The starting design is a nanobody modelled against a bacterial HMA domain-containing protein.

Target: MGAEDYQILTASAMQNILVFKTNIQSEGDLHIVKQIMCAIGIEDWNVDRKDIDCVLRVVSNEFSETQMIAHVTAAGFVCEELE

Starting nanobody: QVQLVESGGGLVQAGGSLRLSCAASGRTISDYDVGWFRQAPGKERDIVAAIIAEDGSTYYADSVKGRFTISRDNAKNTVYLQMNSLKPEDTAVYYCNASLVGPGGRIEDNSWGQGTQVTVSS

In silico complex, binder last:
């Protein structure tokens, strides 16, 4: 296994889970978030709309928290980092 | 994959109007969630408006509500963005995106056009 193969396998095993407080709630809101996530290539995400914080969870190795906040807030949603 | 070609961009004075077209081929555009995105230099590509395949409902970013209208003409296999009351801050490359997400959230198609430049002068 070459160095590139090792790096690929190591990167695949390490996933970043990004978690945000939002106001994403309605079915229409979910359709818009779905459009955004598809457009930027993210398949693994969800929103817990029963949580008071409407927690958005995103699995991505490509995007920072700041980049995700920018995309979600540009659509008109509140989006803040959760610890 | 669906192929998309944007057109209709150009130079326009503030307060003016433009209509962008996103012509689709290879697939039926009404099967797709279609969004218009825009990107100004040094900024992310941000959603502006969307039309949902399932029920034709529309969505707009707050910055364009009341000024922009997304629509679909299935006979022409084309999605439009009517832009009215244009402002200098609307200056950007506008991109059409067609998204198809299958059961379980898998991305089945994520197609972009080449973009069309819109420049709004004061």
């Amino acid at each position: 296994m070459g160095a590139e193969d090792y790096q690929i396998l190591t990167a695949s095993a390490m996933q970043n889970i990004l978690v945000f407080k939002t106001n994403i709630q309605s079915e229409g809101d979910l359709h818009i978030v779905k459009q955004i996530m598809c457009a930027i290539g993210i398949e693994d995400w969800n929103v817990d709309r029963k949580d008071i914080d409407c927690v958005l969870r995103v699995v991505s190795n490509e995007f920072s928290e700041t980049q995700m906040i920018a995309h979600v807030t540009a659509a008109g949603f509140v989006c803040e980092e959760l610890e | 994959q669906v192929q998309l070609v944007e057109s209709g961009g150009g130079l326009v004075q503030a307060g003016g109007s433009l209509r962008l077209s996103c012509a689709a081929s290879g697939r039926t555009i009404s099967d797709y969630d279609v969004g218009w995105f825009r990107q100004a230099p040094g900024k992310e590509r941000d959603i502006v408006a969307a039309i949902i395949a399932e029920d034709g409902s529309t969505y707009y970013a707050d910055s364009v509500k009341g000024r922009f209208t997304i629509s679909r003409d299935n006979a022409k296999n084309t999605v439009y963005l009517q832009m009215n009351s244009l402002k200098p801050e609307d200056t950007a490359v506008y991109y059409c995106n067609a998204s198809l997400v299958g059961p379980g959230g898998r991305i089945e198609d994520n197609s972009w056009g080449q973009g069309t430049q819109v420049t709004v002068s004061s």

All structures and outcomes here are computed, so each verdict on binding is a prediction, not a measurement. Numbering runs sequentially along each chain, without an antibody scheme.

The nanobody lies against the target helix carrying H31, Q35, C38 and A39. Its CDR2 meets one end and CDR3 the other, while framework residues F37, D46, I47 and W112 cover the target's A39, A74 and A75. Each mutant is made from, and compared with, the best design so far, called the template.

## Mutant 1

In CDR3, S99 packs against target C38, which L100 only grazes. What does S99A/L100I do?

Result: It is predicted to be very harmful, with no reliable pose. Losing the hydroxyl or adding a branch near the backbone may unsettle the loop.

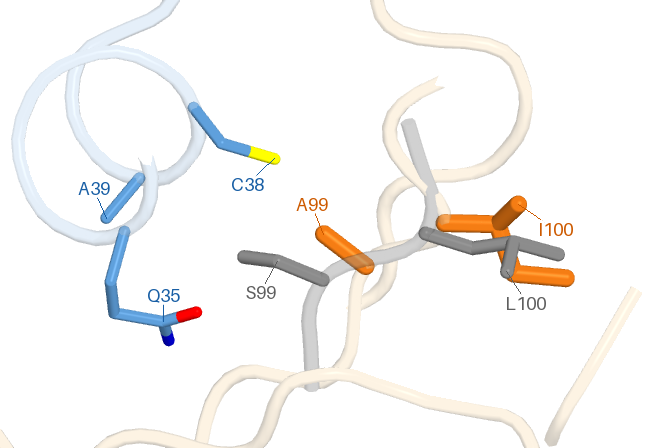
S99A/L100I near target Q35, C38 and A39, with old side chains gray, new ones orange and target residues blue. Dashes in these pictures mark polar contacts in a single prediction; only those that persist from model to model count as bonds in the text.

## Mutant 2

Y59 in CDR2 touches target I32 and hydrogen-bonds to the target's A75 backbone, while L100 is peripheral. How does Y59P/L100G fare?

Result: The pair is predicted to be severely damaging, and placement becomes uncertain. Proline and glycine could both disturb the backbone.

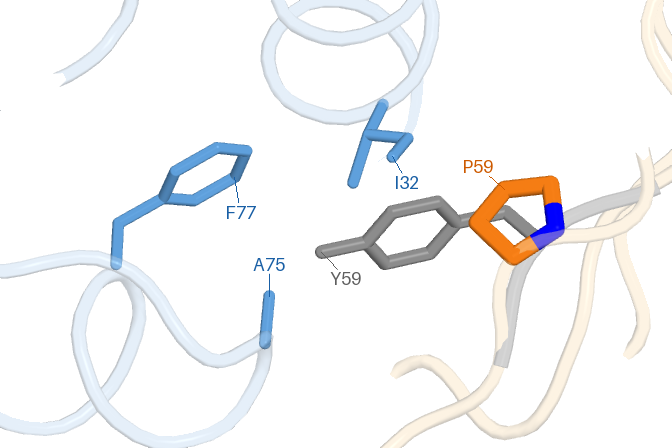
Y59P near target I32, A75 and F77.

## Mutant 3

Y59T/D109E shortens that same tyrosine and lengthens a CDR3 acid skimming target C38. What follows?

Result: It is predicted to be harmless, and the template stays. T59 packs on target G28 and I32, and binder D33 gains a salt bridge to target K34. These may offset the lost hydrogen bond.

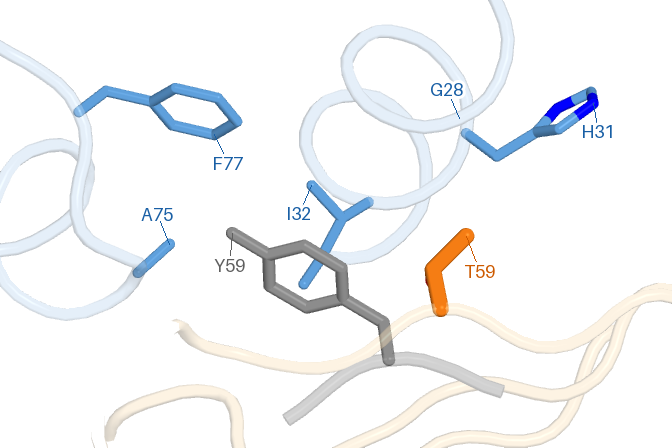
Y59T near target G28, H31, I32 and A75.

## Mutant 4

N97 in CDR3 hydrogen-bonds to target Q35 and touches A39, while S99 meets target C38. What comes of N97F/S99H?

Result: It is predicted to impair binding greatly. No convincing pose emerges, perhaps because two new rings crowd the helix.

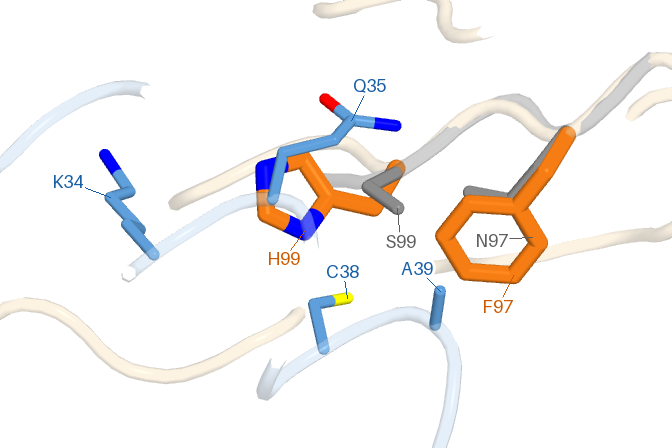
N97F/S99H overlaid on the template's pose, near target K34, Q35, C38 and A39.

## Mutant 5

D33 in CDR1 brushes target K34 and Q35. I107 in CDR3 packs on target C38, G41 and E43, with a backbone hydrogen bond to E43. What about D33Q/I107K?

Result: This is predicted to be harmful. The nanobody shifts, putting Q33 on target A70, T73 and A74, with K107 barely reaching target E80. Losing isoleucine's nonpolar packing may release the original pose.

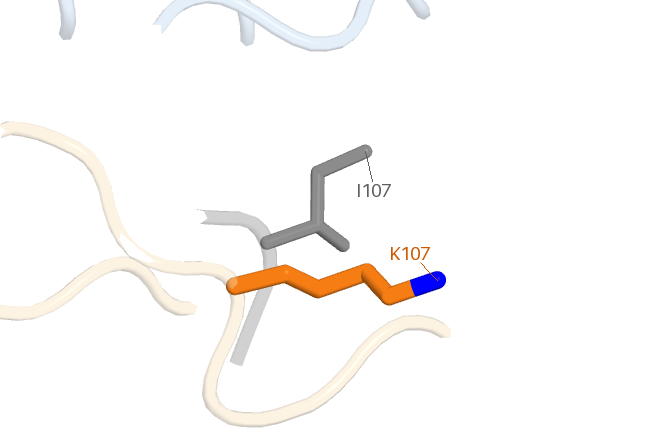
I107K, with the template overlaid on the mutant's pose.

## Mutant 6

N97 bonds to target Q35, and N110 in CDR3 to the backbone of target C38 and A39. How does N97H/N110Y compare?

Result: It is predicted to be tolerated, without replacing the template. Both rings pack on target C38. New hydrogen bonds, from binder D33 to target H31 and binder G35 to target Q35, may balance those lost.

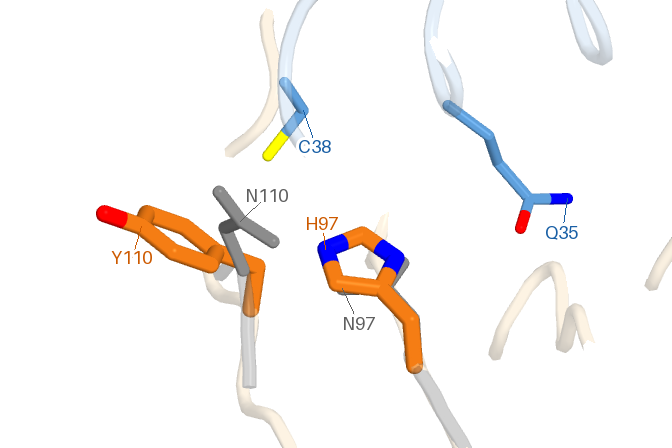
N97H/N110Y near target Q35 and C38, with the template overlaid on the mutant's pose.

## Mutant 7

I52 in CDR2 rests on target H31, and S99 on target C38. What does I52D/S99N bring?

Result: It is predicted to improve binding and becomes the template. D52 hydrogen-bonds to target H31 and N99 to target Q35, both retaining their packing. These polar matches probably help, though neither is tested alone. Binder D33 also pairs with target K34, as it did without benefit in mutant 3.

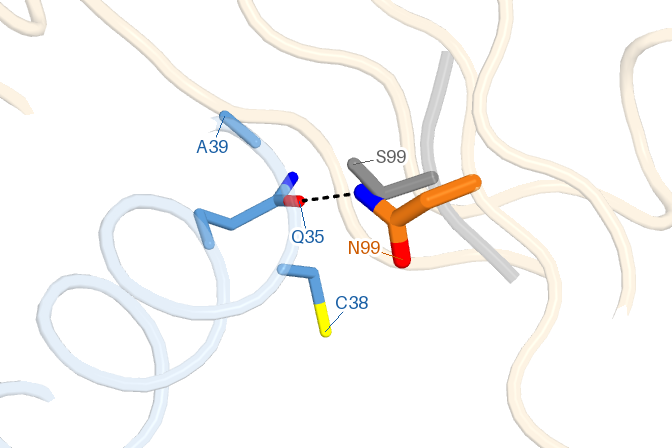
S99N near target Q35, C38 and A39.

## Mutant 8

In this template's CDR3, V101 lightly touches target K34 and C38, and R106 grazes target E43. What happens with V101D/R106K?

Result: The pair is predicted to be highly damaging. D101 forms a salt bridge with target K34, but framework A61 and D62 lose their hold on target A75 and G76. The local gain may cost the wider fit.

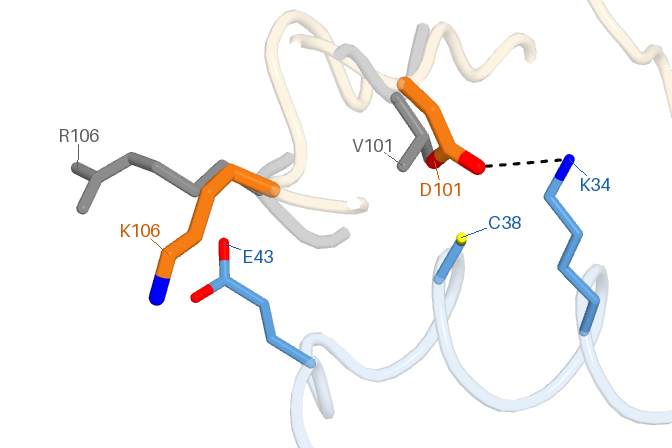
V101D/R106K near target K34, C38 and E43.

## Mutant 9

D52 bonds to target H31, and N97 now just packs on target A39. Where does D52G/N97S lead?

Result: It is predicted to be very harmful, giving no dependable pose. Trimming both side chains probably removes support at both ends of the helix.

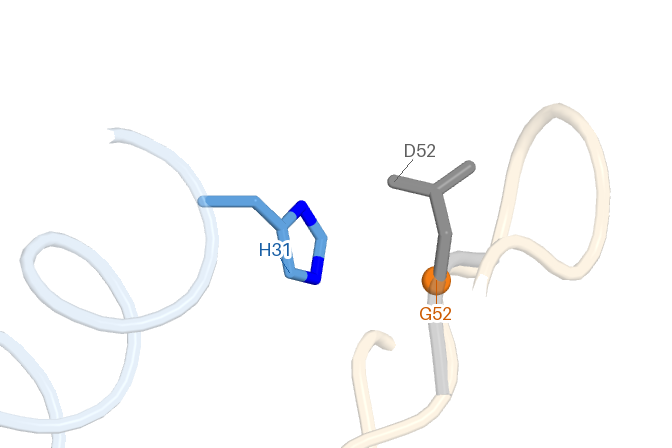
D52G overlaid on the template's pose, near target H31.

## Mutant 10

In CDR1, the V34 backbone hydrogen-bonds to target Q35, which binder G35 barely meets. What is the effect of V34I/G35A?

Result: It is predicted to impair binding sharply. I34 makes no lasting contact, and the framework slips from target H71 and A75. There may be little room for extra bulk here.

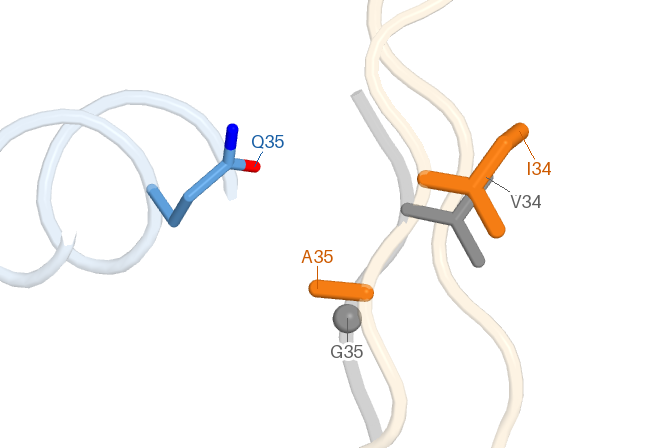
V34I/G35A near target Q35.

## Mutant 11

N99 bonds to target Q35, and N110 to the backbone of target C38 and A39. How does N99Y/N110D do?

Result: It is predicted to be severely damaging, and the pose is unresolved. Tyrosine may be too large, and aspartate cannot donate hydrogen bonds to backbone carbonyls.

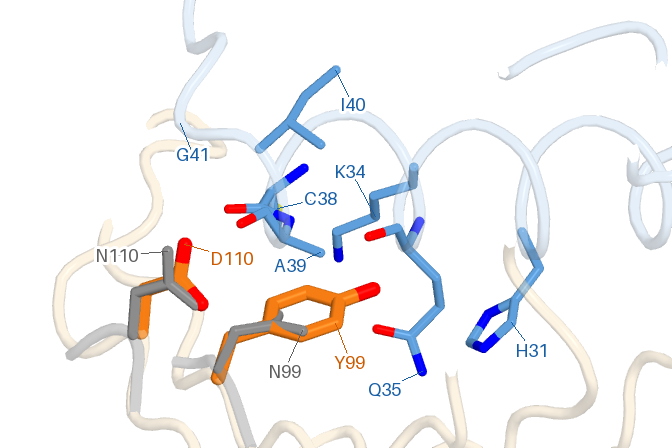
N99Y/N110D overlaid on the template's pose, near target Q35, C38 and A39.

## Mutant 12

I51 in CDR2 skims target Q35, and V101 skims target K34 and C38. What if I51F/V101I enlarges both?

Result: This is predicted to be very harmful. I101 packs more fully on both partners, yet the framework loses target A75 and G76. Added bulk may tilt the nanobody.

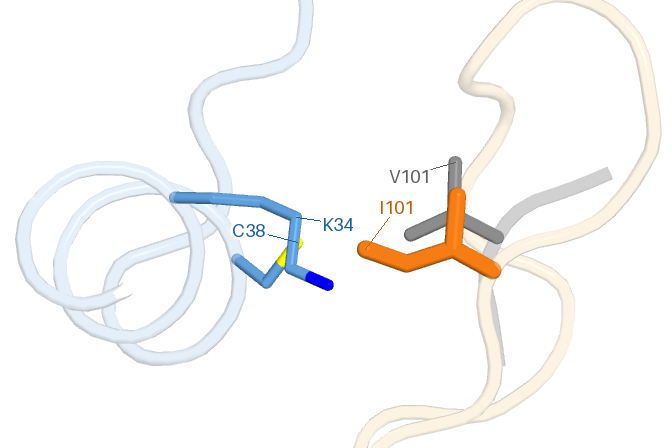
V101I near target K34 and C38.

## Mutant 13

Y59 now covers target G28, H31 and I32, while I107 holds target C38, G41 and E43. What does Y59L/I107L yield?

Result: It is predicted to impair binding heavily. L107 keeps the old contacts, L59 loses target G28, and the framework releases target A75 and G76. The modest local differences do not explain so large a loss.

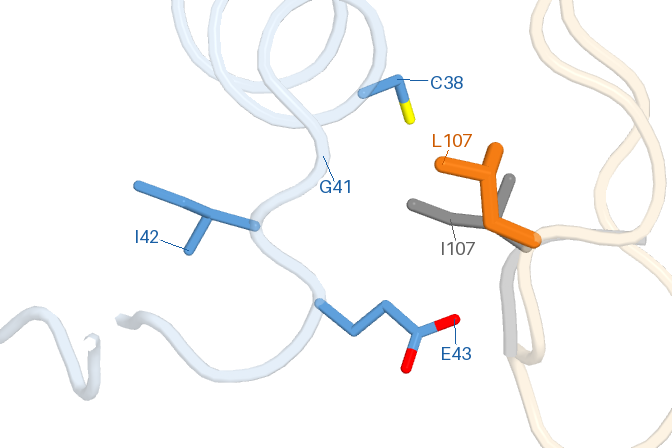
I107L near target C38, G41 and E43.

## Mutant 14

V34 bonds through its backbone to target Q35, and N110 bonds to the target backbone. What comes of V34H/N110Y?

Result: It is predicted to be highly damaging, with no trustworthy placement. N110Y was tolerated in mutant 6, so suspicion falls on V34H, although the template and partner change differ.

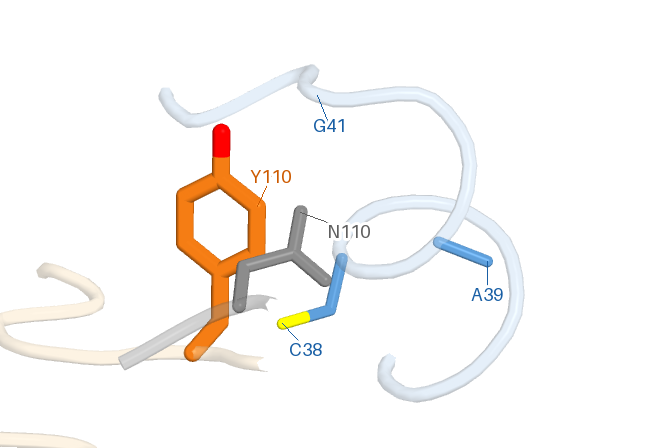
N110Y near target C38, A39 and G41.

## Mutant 15

V34 bonds to target Q35, which I51 only brushes. How about V34F/I51T?

Result: The pair is predicted to be very harmful. F34 loses the bond. Binder Y59 gains one to the target's A75 backbone but leaves target G28 and H31. A larger residue 34 may again distort the binding face.

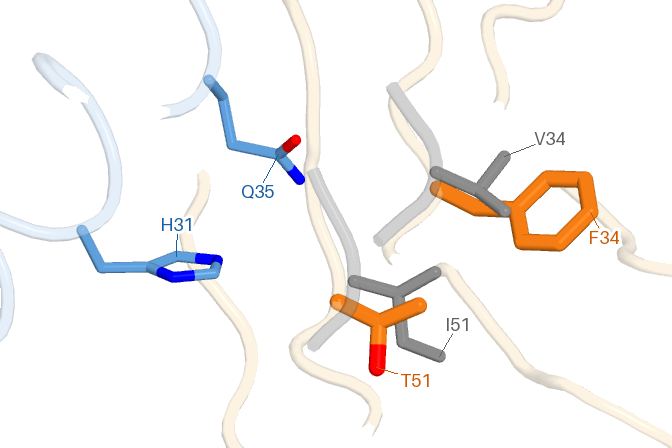
V34F/I51T near target H31 and Q35.

## Mutant 16

I107 and N110 both meet the target around C38. What does I107T/N110V do there?

Result: It is predicted to impair binding drastically, leaving the pose uncertain. Threonine offers less nonpolar surface and valine no side-chain hydrogen bonds, so both holds probably weaken.

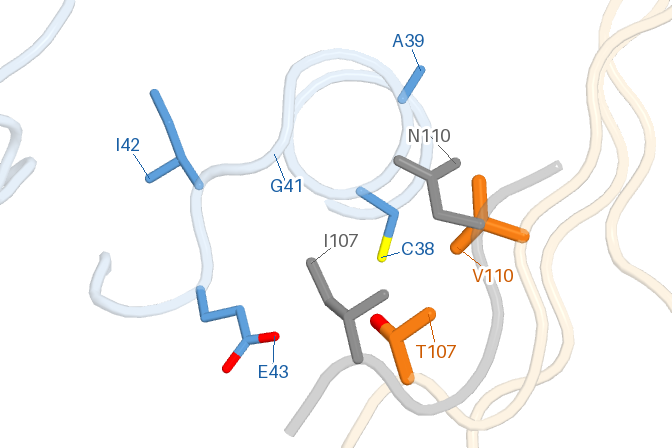
I107T/N110V near target C38, A39, G41 and E43.

## Mutant 17

D33 forms a salt bridge with target K34, and N97 touches target A39. What follows from D33S/N97V?

Result: It is predicted to be severely damaging, without a credible pose. Losing the charge pair is a plausible cause, though valine may contribute.

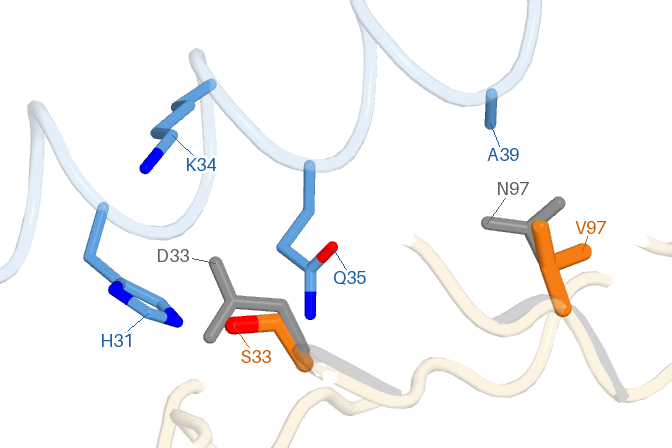
D33S/N97V overlaid on the template's pose, near target K34, Q35 and A39.

## Mutant 18

N97 sits on target A39, and V101 grazes target K34 and C38. How does N97R/V101G fare?

Result: It is predicted to be very harmful, and no clear pose forms. Arginine may suit this uncharged patch poorly, while glycine could loosen CDR3.

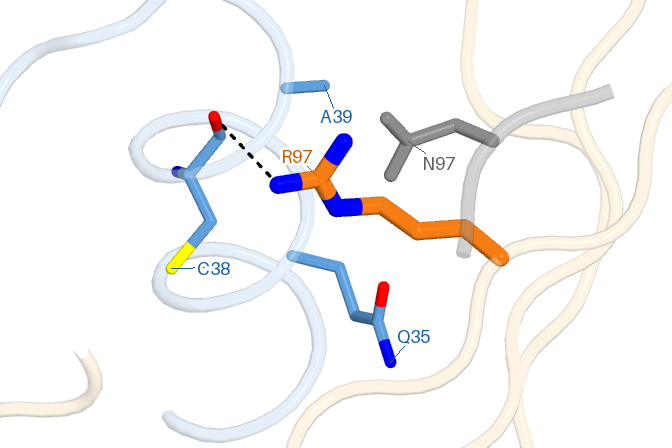
N97R near target Q35, C38 and A39.

## Mutant 19

Y59 lies across target G28, H31 and I32, and N97 on target A39. What does Y59N/N97Y bring?

Result: It is predicted to be advantageous and becomes the template. N59 keeps target G28 and I32. Y97 packs on target C38 and A39 and hydrogen-bonds to the C38 backbone. Binder N110 loses its bond to that backbone, and D52 its bond to target H31. A ring that also hydrogen-bonds may suit position 97, but the two changes share the credit.

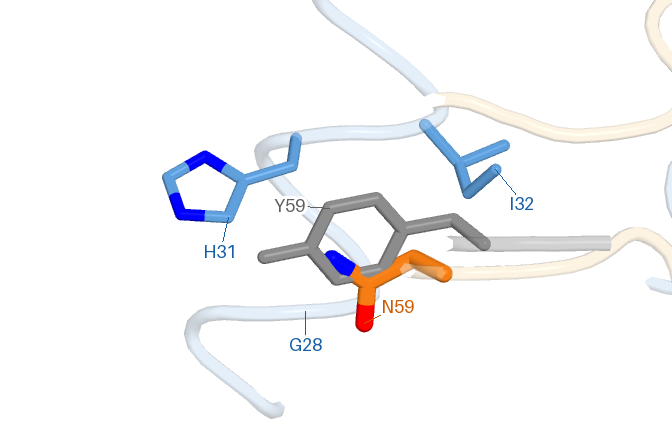
Y59N near target G28, H31 and I32.

## What the target favors

The best design carries I52D/Y59N/N97Y/S99N and is predicted to bind far better than the start, with a confidently modelled interface.

Final nanobody: QVQLVESGGGLVQAGGSLRLSCAASGRTISDYDVGWFRQAPGKERDIVAAIDAEDGSTNYADSVKGRFTISRDNAKNTVYLQMNSLKPEDTAVYYCYANLVGPGGRIEDNSWGQGTQVTVSS

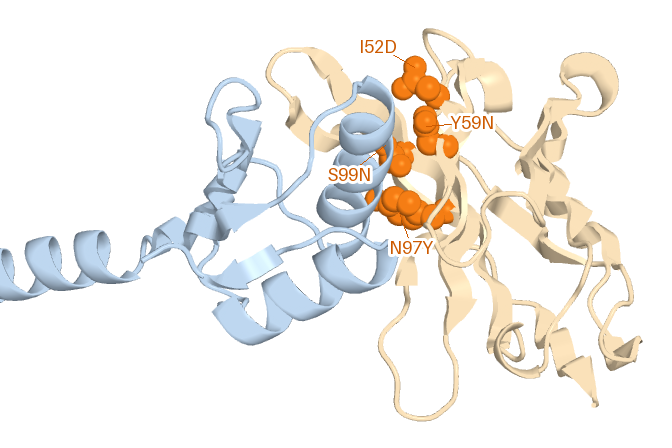
The final complex, with the target pale blue, the nanobody pale orange and side chains differing from the start as orange spheres.

The predictions favor polar partners along the target helix: binder D33 for K34, N99 for Q35, and D52 with S57 for H31, where S57 supplies the final hydrogen bond. Around target C38 and A39 they favor packing by binder Y97, I107, F37 and W112. A small polar residue at binder position 59 suffices beside target G28 and I32, while framework I47, A61 and D62 hold the target around A75.

Because changes came in pairs, individual blame is uncertain. Still, the predictions argue against enlarging binder V34, putting rings at position 99, or replacing V101 or I107. They also disfavor gaining one local contact at the expense of the framework's hold on target A75 and G76.